# Nanobody substitutions against a DUF6894 domain-containing protein

The target was a DUF6894 domain-containing protein from Methylobacterium.

Target sequence: MPCFFFDIRDGHLIVDDVGSEFPNVHAARNAAIKVLPDVAREQIGAGESREVSVLMRDEAGRNLFTATLNLTCRWLVDTA

Starting nanobody sequence: QLQLVETGGGLVKPGGSLRLSCVVSGFFFGLLELAWVRQAPGKELEWVSSITVFDSTAYYEDSVKGRFTISTDNAKNTLYLQMSSLKPEDTAVYYCARHPRRGGRMVFYHWGQGTQVTVSS

The two are predicted to dock like this:
Amino acid sequence: MPCFFFDIRDGHLIVDDVGSEFPNVHAARNAAIKVLPDVAREQIGAGESREVSVLMRDEAGRNLFTATLNLTCRWLVDTA
Amino acid sequence: QLQLVETGGGLVKPGGSLRLSCVVSGFFFGLLELAWVRQAPGKELEWVSSITVFDSTAYYEDSVKGRFTISTDNAKNTLYLQMSSLKPEDTAVYYCARHPRRGGRMVFYHWGQGTQVTVSS
């Protein structure tokens, strides 16, 4: 099975130099998308993190796919 | 970076049960391929079971099929191995590890310190 590498940014960069095997590029892309909410739930729910992203690369180091989850928050009332 | 911490080992009699846990941090759990491996005294490392977290596809070494069940709780970033019908031959230190396949070989990366399982009368 082909191997893909996932670099993750959520205020700091986590570089993936090990990789994970998937049946094909579409399965890898879907996995990358699926895990973004889990990351955001841990970080955004506890603080004010605004952006979580993943960069998917192939074994040759080529950038294949990227996804970004943004949270934008605004008070609609005066909180003092 | 990636950390894996095994717990749940202990002493049990033949026919008994244990559940091993591996808490994973430092990388995104749903992107991992994870395995349980074991090493009996004086023996080589032996792959026991593996799981692809994103679709929950599980694989087992023949000698543990029907007795061991690998699973995950993604909300807790935790890998489990439910062991039942334990035999003295299952005595080993059990490790969890990240295991992407490379060129058809099974390769293990980033593994924990292990947890001892002893099956004895």
């Amino acid at each position: 099975m082909p191997c893909f590498f996932f670099d993750i940014r959520d205020g700091h960069l986590i570089v993936d130099d090990v990789g994970s095997e998937f049946p094909n590029v579409h399965a890898a892309r879907n996995a990358a998308i699926k895990v973004l909410p889990d990351v955001a739930r841990e970080q955004i729910g506890a603080g004010e993190s605004r952006e979580v992203s993943v960069l998917m690369r192939d074994e040759a180091g080529r950038n294949l796919f990227t996804a970004t989850l943004n949270l934008t928050c605004r008070w609609l009332v005066d909180t003092a | 970076q990636l950390q894996l911490v095994e717990t749940g080992g202990g002493l049990v009699k033949p026919g008994g049960s244990l559940r091993l846990s591996c808490v994973v941090s430092g990388f995104f759990f749903g992107l991992l391929e994870l395995a349980w491996v074991r090493q009996a005294p004086g023996k080589e490392l032996e792959w026991v079971s593996s799981i692809t977290v994103f679709d929950s596809t599980a694989y087992y070494e023949d000698s543990v099929k029907g007795r061991f069940t690998i699973s995950t709780d993604n909300a807790k970033n935790t890998l489990y191995l439910q062991m039942s019908s334990l035999k003295p031959e299952d005595t080993a230190v059990y490790y969890c590890a990240r295991h992407p396949r490379r060129g058809g070989r099974m390769v293990f990366y980033h593994w924990g310190q292990g947890t001892q399982v002893t099956v004895s009368s």

All structures and effects on binding described here were computed, so they are presumably sensible estimates, but none was measured.

## CDR1 positions 27 and 28

In round 1, the binder substitution F27T ranked worse than the starting design, which remained the reference, the best design so far and the basis for the next round. Neither version could be placed reliably on the target, so contacts could not explain the difference.

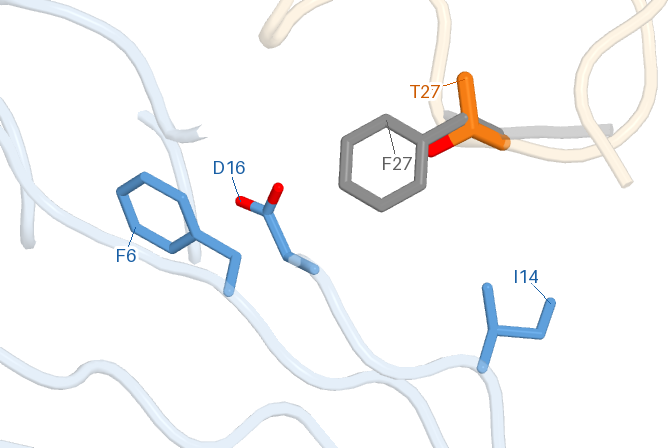
Binder substitution F27T, with the old side chain in gray, the new one in orange, and target residues F6, I14 and D16 in blue. Only one of the repeated predictions is pictured each time, with dashes for its possible hydrogen bonds; a bond that most other predictions lack is treated as absent in the text.

Round 2 tried F28V, which ranked better and became the reference. The binder now had a well-defined predicted position, with V28 resting against target I8, on a strand, and V35 and V39, both helical. This aliphatic patch probably accommodated a compact hydrophobic side chain more easily than a phenyl ring.

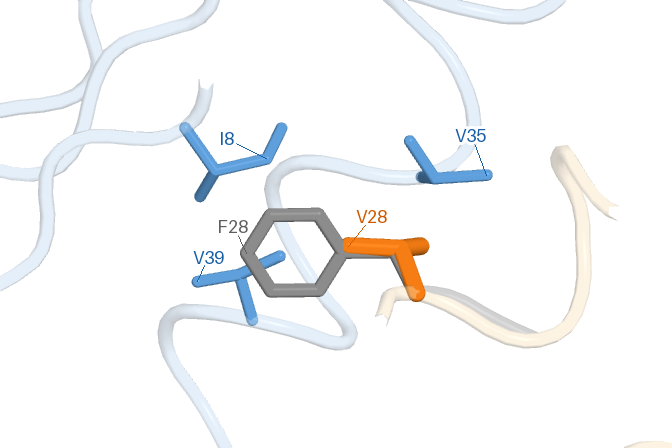
F28V beside target residues I8, V35 and V39.

Round 3 repeated F27T, now with V28 present, and the design ranked worse. In the reference, binder F27 lay against target loop residues I14 and D16, whereas with threonine the binding arrangement became uncertain. Threonine may have been too small to cover that surface, and F27 stayed.

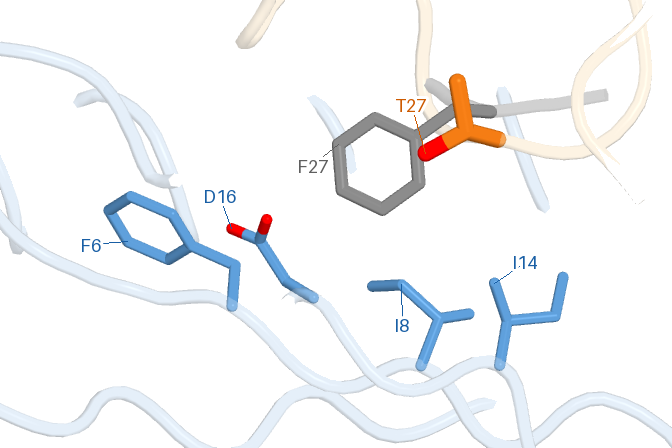
F27T with target residues F6, I8, I14 and D16.

## The target loop around E21

R101L, in CDR3, ranked worse in round 4 and was dropped. Binder R101 had formed a salt bridge with target E21, and the leucine variant could not be positioned with confidence. Leucine has no charge to offer a carboxylate, so losing that pairing was a plausible cause.

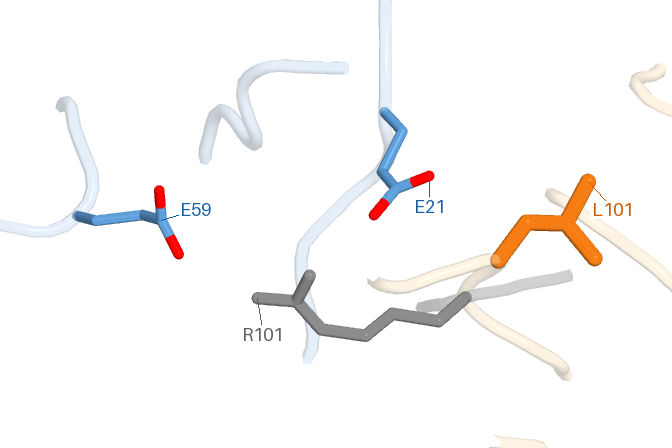
R101L near target residues E21 and E59.

In round 5, the CDR1 substitution E33N ranked better and was carried forward. Binder E33 had touched target S20 and E21 and hydrogen-bonded to the E21 backbone, but it had also brought its negative charge close to that of E21. Asparagine preserved the S20 contact and the hydrogen bond while being neutral. The gain most likely came from relieving repulsion without giving up a useful polar interaction.

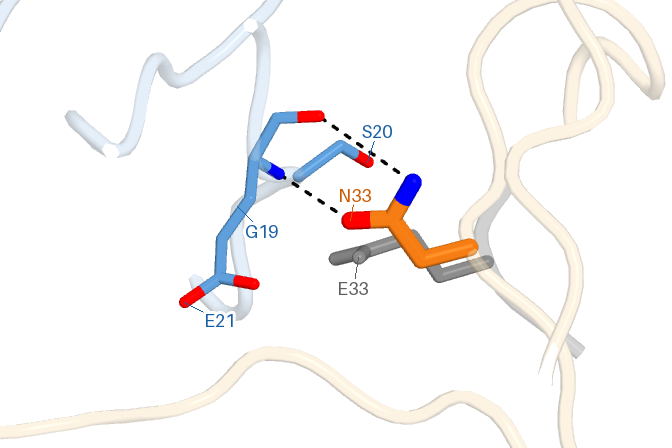
E33N alongside target residues G19, S20 and E21.

Round 6 introduced R102W in CDR3, and the result ranked far worse. Binder R102 had hydrogen-bonded to the backbone of target V18, while the tryptophan variant had no dependable placement. A rigid, bulky ring may have fitted poorly where a flexible, positive side chain had reached an acidic loop. The reference kept R102.

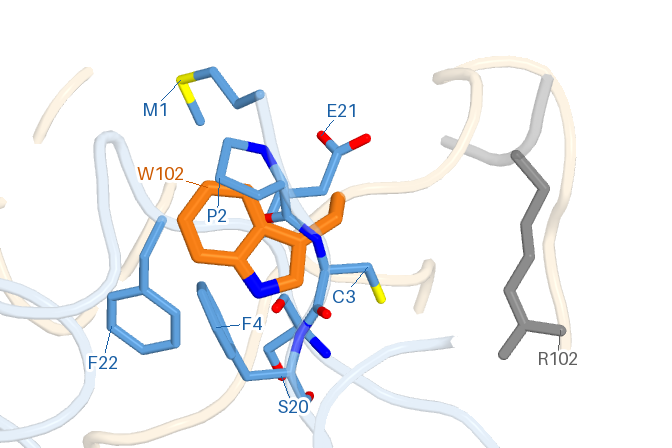
R102W, with the variant laid onto the earlier design's pose, shown with target residues M1 to F4 and S20 to F22.

## The beginning of CDR1

With V28P, round 7 ranked far better and supplied a new reference. Proline sat against the same target residues as valine, namely I8, V35 and V39, while elsewhere binder F54 lost contact with target N30 and K34. The contacts alone therefore did not account for the gain. One possibility is that proline, whose ring restricts the backbone, held CDR1 in a suitable shape while still presenting a compact nonpolar surface.

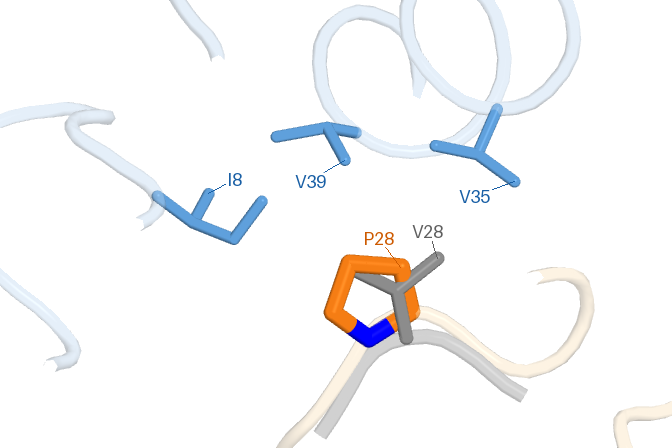
V28P facing target residues I8, V35 and V39.

G26A left the ranking essentially unchanged in round 8, so glycine was retained. Either residue at this binder position only grazed target I14, and the added methyl group apparently had little to interact with.

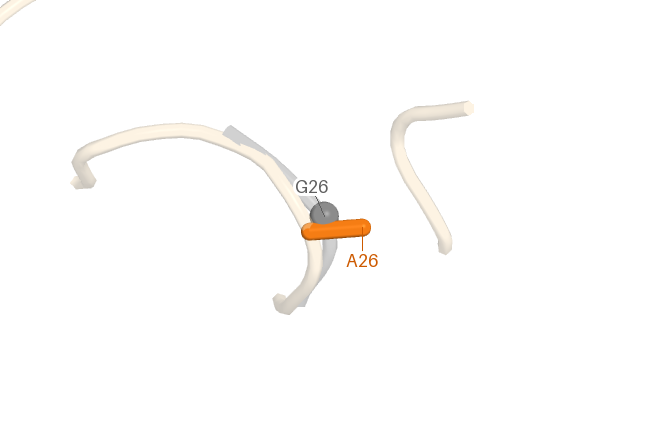
G26A, with no target residue close enough to be drawn.

Round 9 tested F27Y, which ranked about level with the reference and was not adopted. Tyrosine maintained the packing against target I14 and D16 and added hydrogen bonds to D16 and the backbone of target F6. Binder F54 also regained contact with target N30. New hydrogen bonds need not bring a net benefit, because the groups involved must first give up their bonds to water. Together with the threonine results, this suggested that the aromatic ring was what mattered here.

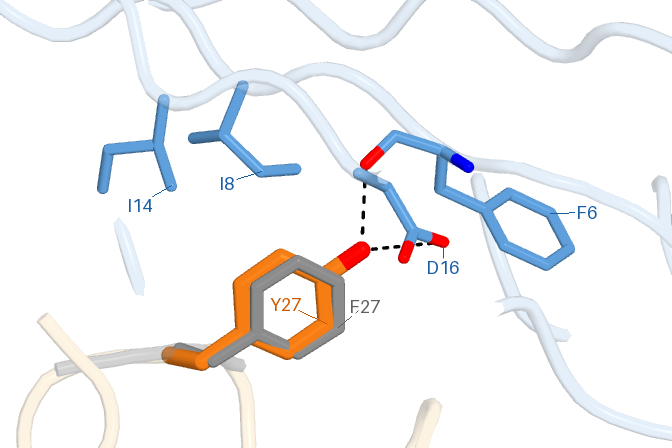
F27Y among target residues F6, I8, I14 and D16.

## CDR2 and the target's helical surface

In round 10, F54M ranked about the same as the reference, which kept its phenylalanine. Binder F54 had lain across target F22, P23, A27 and A31, whereas methionine touched A31 and K34. A flexible hydrophobic chain seemed able to find different but comparably useful packing.

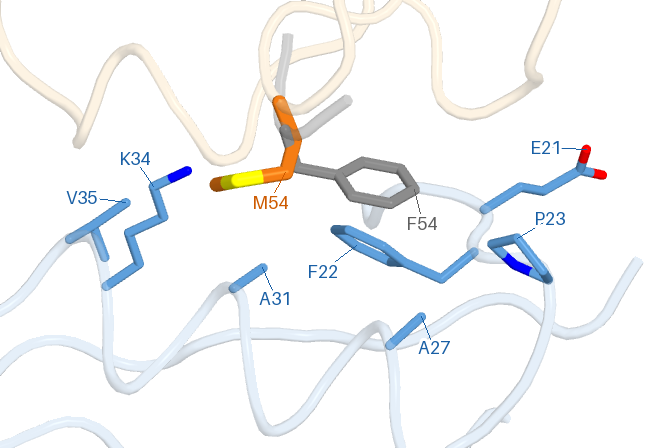
F54M with target residues including F22, P23, A27, A31 and K34.

## CDR3 and the target backbone at V18 and G19

Round 11 brought P100S, which ranked better and entered the reference. Binder P100 had rested on target V18 and shared a main-chain hydrogen bond with target E21. Serine still touched V18, but hydrogen-bonded to the target backbone at V18 and G19 instead. Proline cannot donate hydrogen bonds, whereas serine has both a backbone NH and a hydroxyl, which probably suited this stretch of loop.

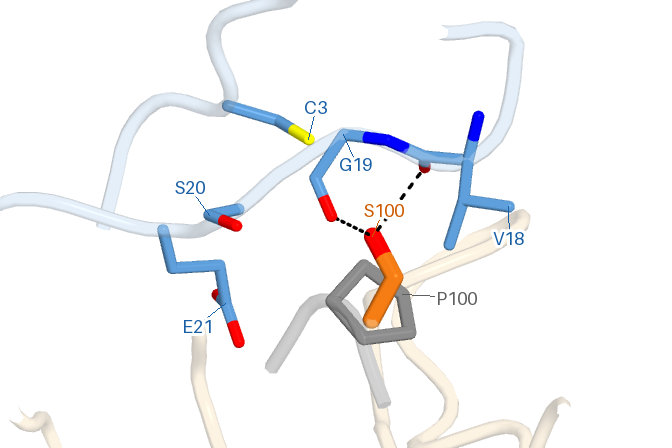
P100S next to target residues V18, G19, S20 and E21.

S100N, in round 12, made no appreciable difference to the ranking, and serine stayed. Asparagine kept the hydrogen bond to the target V18 backbone but lost the bond to G19 and the packing on V18. Elsewhere, binder N77 gained a hydrogen bond to target E42, and binder R101 exchanged its salt bridge with target E21 for a hydrogen bond from its own backbone. These shifts may have offset one another. What serine and asparagine shared, and proline lacked, was the bond to the V18 backbone.

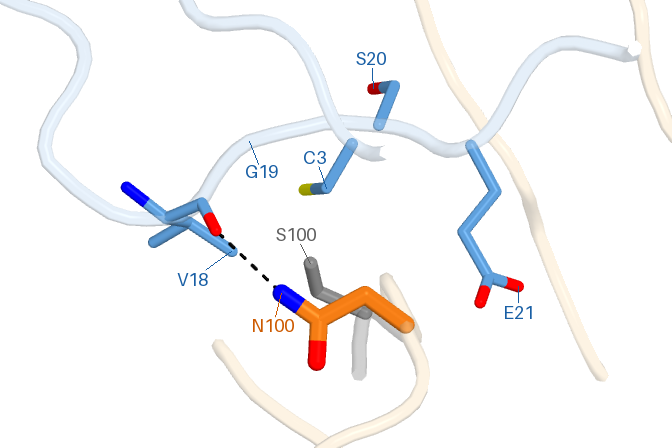
S100N with target residues C3 and V18 to E21.

## The hydrophobic surface around target A31 and V35

The CDR1 substitution L31F ranked worse in round 13 and was set aside. Binder L31 had nestled against target F6, A31 and V35, with its backbone hydrogen-bonded to target S20. Phenylalanine kept all of this and also reached target A32 and V54. However, binder P28 lost contact with target V35, and binder F54 traded target A27 for K34. The larger ring may have made room for itself at its neighbors' expense, a cost that is easy to miss when looking only at the substituted residue.

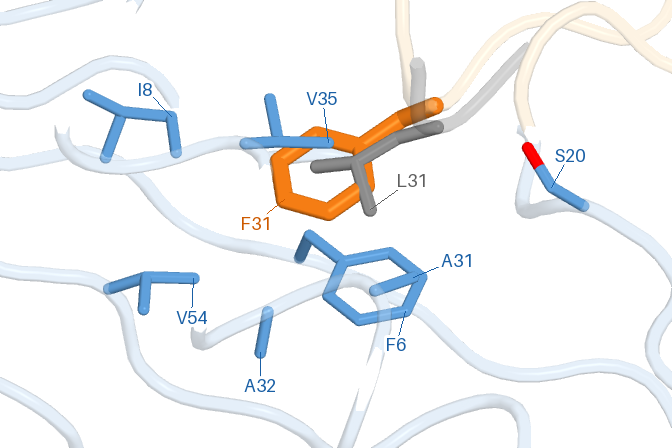
L31F amid target residues including F6, A31, A32, V35 and V54.

Round 14 placed F54Y in CDR2, and the design ranked roughly even with the reference. By this stage binder F54 touched target F22, A27, N30 and A31, and tyrosine retained all but N30. Its hydroxyl found no hydrogen-bonding partner on the target, so it presumably acted much like phenylalanine, which was kept.

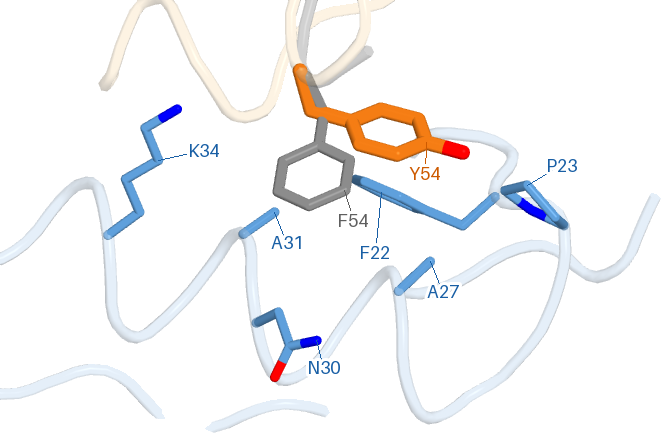
F54Y near target residues including F22, A27, N30 and A31.

In round 15, F54W ranked neither clearly better nor clearly worse, leaving the reference as it was. Tryptophan stayed against target F22 and A27, picked up P23, and lost N30 and A31. With methionine, tyrosine and tryptophan each matching phenalanine's ranking, the site appeared to accept large, mostly hydrophobic side chains of varied shape.

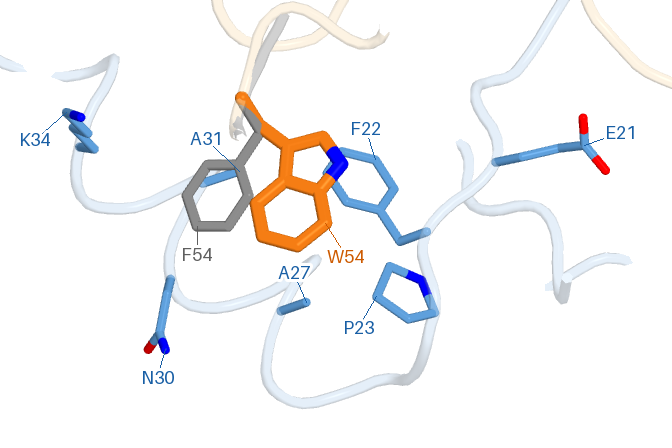
F54W beside target residues including F22, P23, A27, N30 and A31.

Round 16 made the CDR1 substitution P28N, which ranked far worse and was discarded. Asparagine still touched target I8 and V35 but no longer reached V39. It set a polar amide against a nonpolar patch and also removed proline's backbone restraint, and either effect could have contributed to the fall.

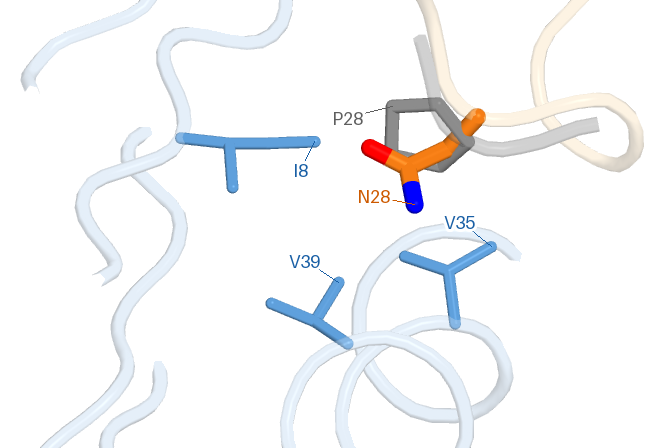
P28N opposite target residues I8, V35 and V39.

## The interface as a whole

The best design overall was the reference established in round 11, which ranked far better than the start and had a confidently predicted interface. It carried F28P, reached by way of valine, together with E33N and P100S.

Final nanobody sequence: QLQLVETGGGLVKPGGSLRLSCVVSGFPFGLLNLAWVRQAPGKELEWVSSITVFDSTAYYEDSVKGRFTISTDNAKNTLYLQMSSLKPEDTAVYYCARHSRRGGRMVFYHWGQGTQVTVSS

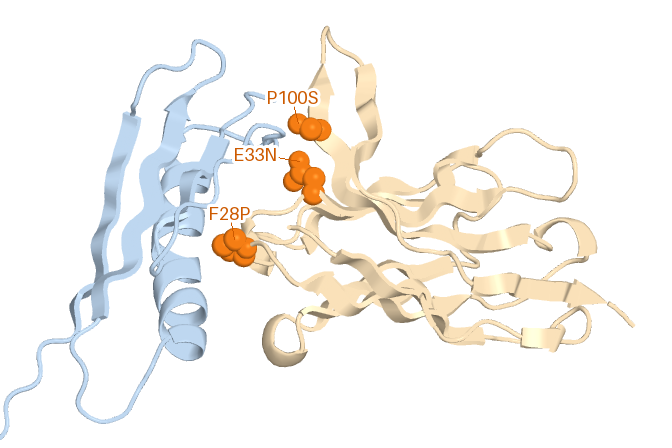
The whole final complex, with the target in pale blue, the binder in pale orange, and the side chains that differ from the start as orange spheres.

On the target's hydrophobic surface, the predictions favored nonpolar side chains of matching size. Binder position 28 called for a compact one, ideally proline, against target I8, V35 and V39. Leucine was preferred to phenylalanine at position 31, and an aromatic ring to threonine at position 27. Position 54 tolerated every large side chain tried, although small and charged ones went untested.

Along the target's acidic loop from D16 to E21, the predictions favored hydrogen-bond donors and positive charge. That meant asparagine at binder position 33, serine or asparagine at 100, and arginine at 101 and 102. In the final model, binder R101 formed salt bridges with target E21 and E59, and binder R102 bonded to the target backbone at D17 and V18. Binder R98 paired with target D16 and binder Y109 leaned on target V18, but neither was varied.

The changes to avoid, for predicted binding, were an acidic side chain beside target E21, hydrophobic replacements for binder R101 or R102, a bulky ring at binder position 28 or 31, a polar amide at 28, and loss of the ring at 27.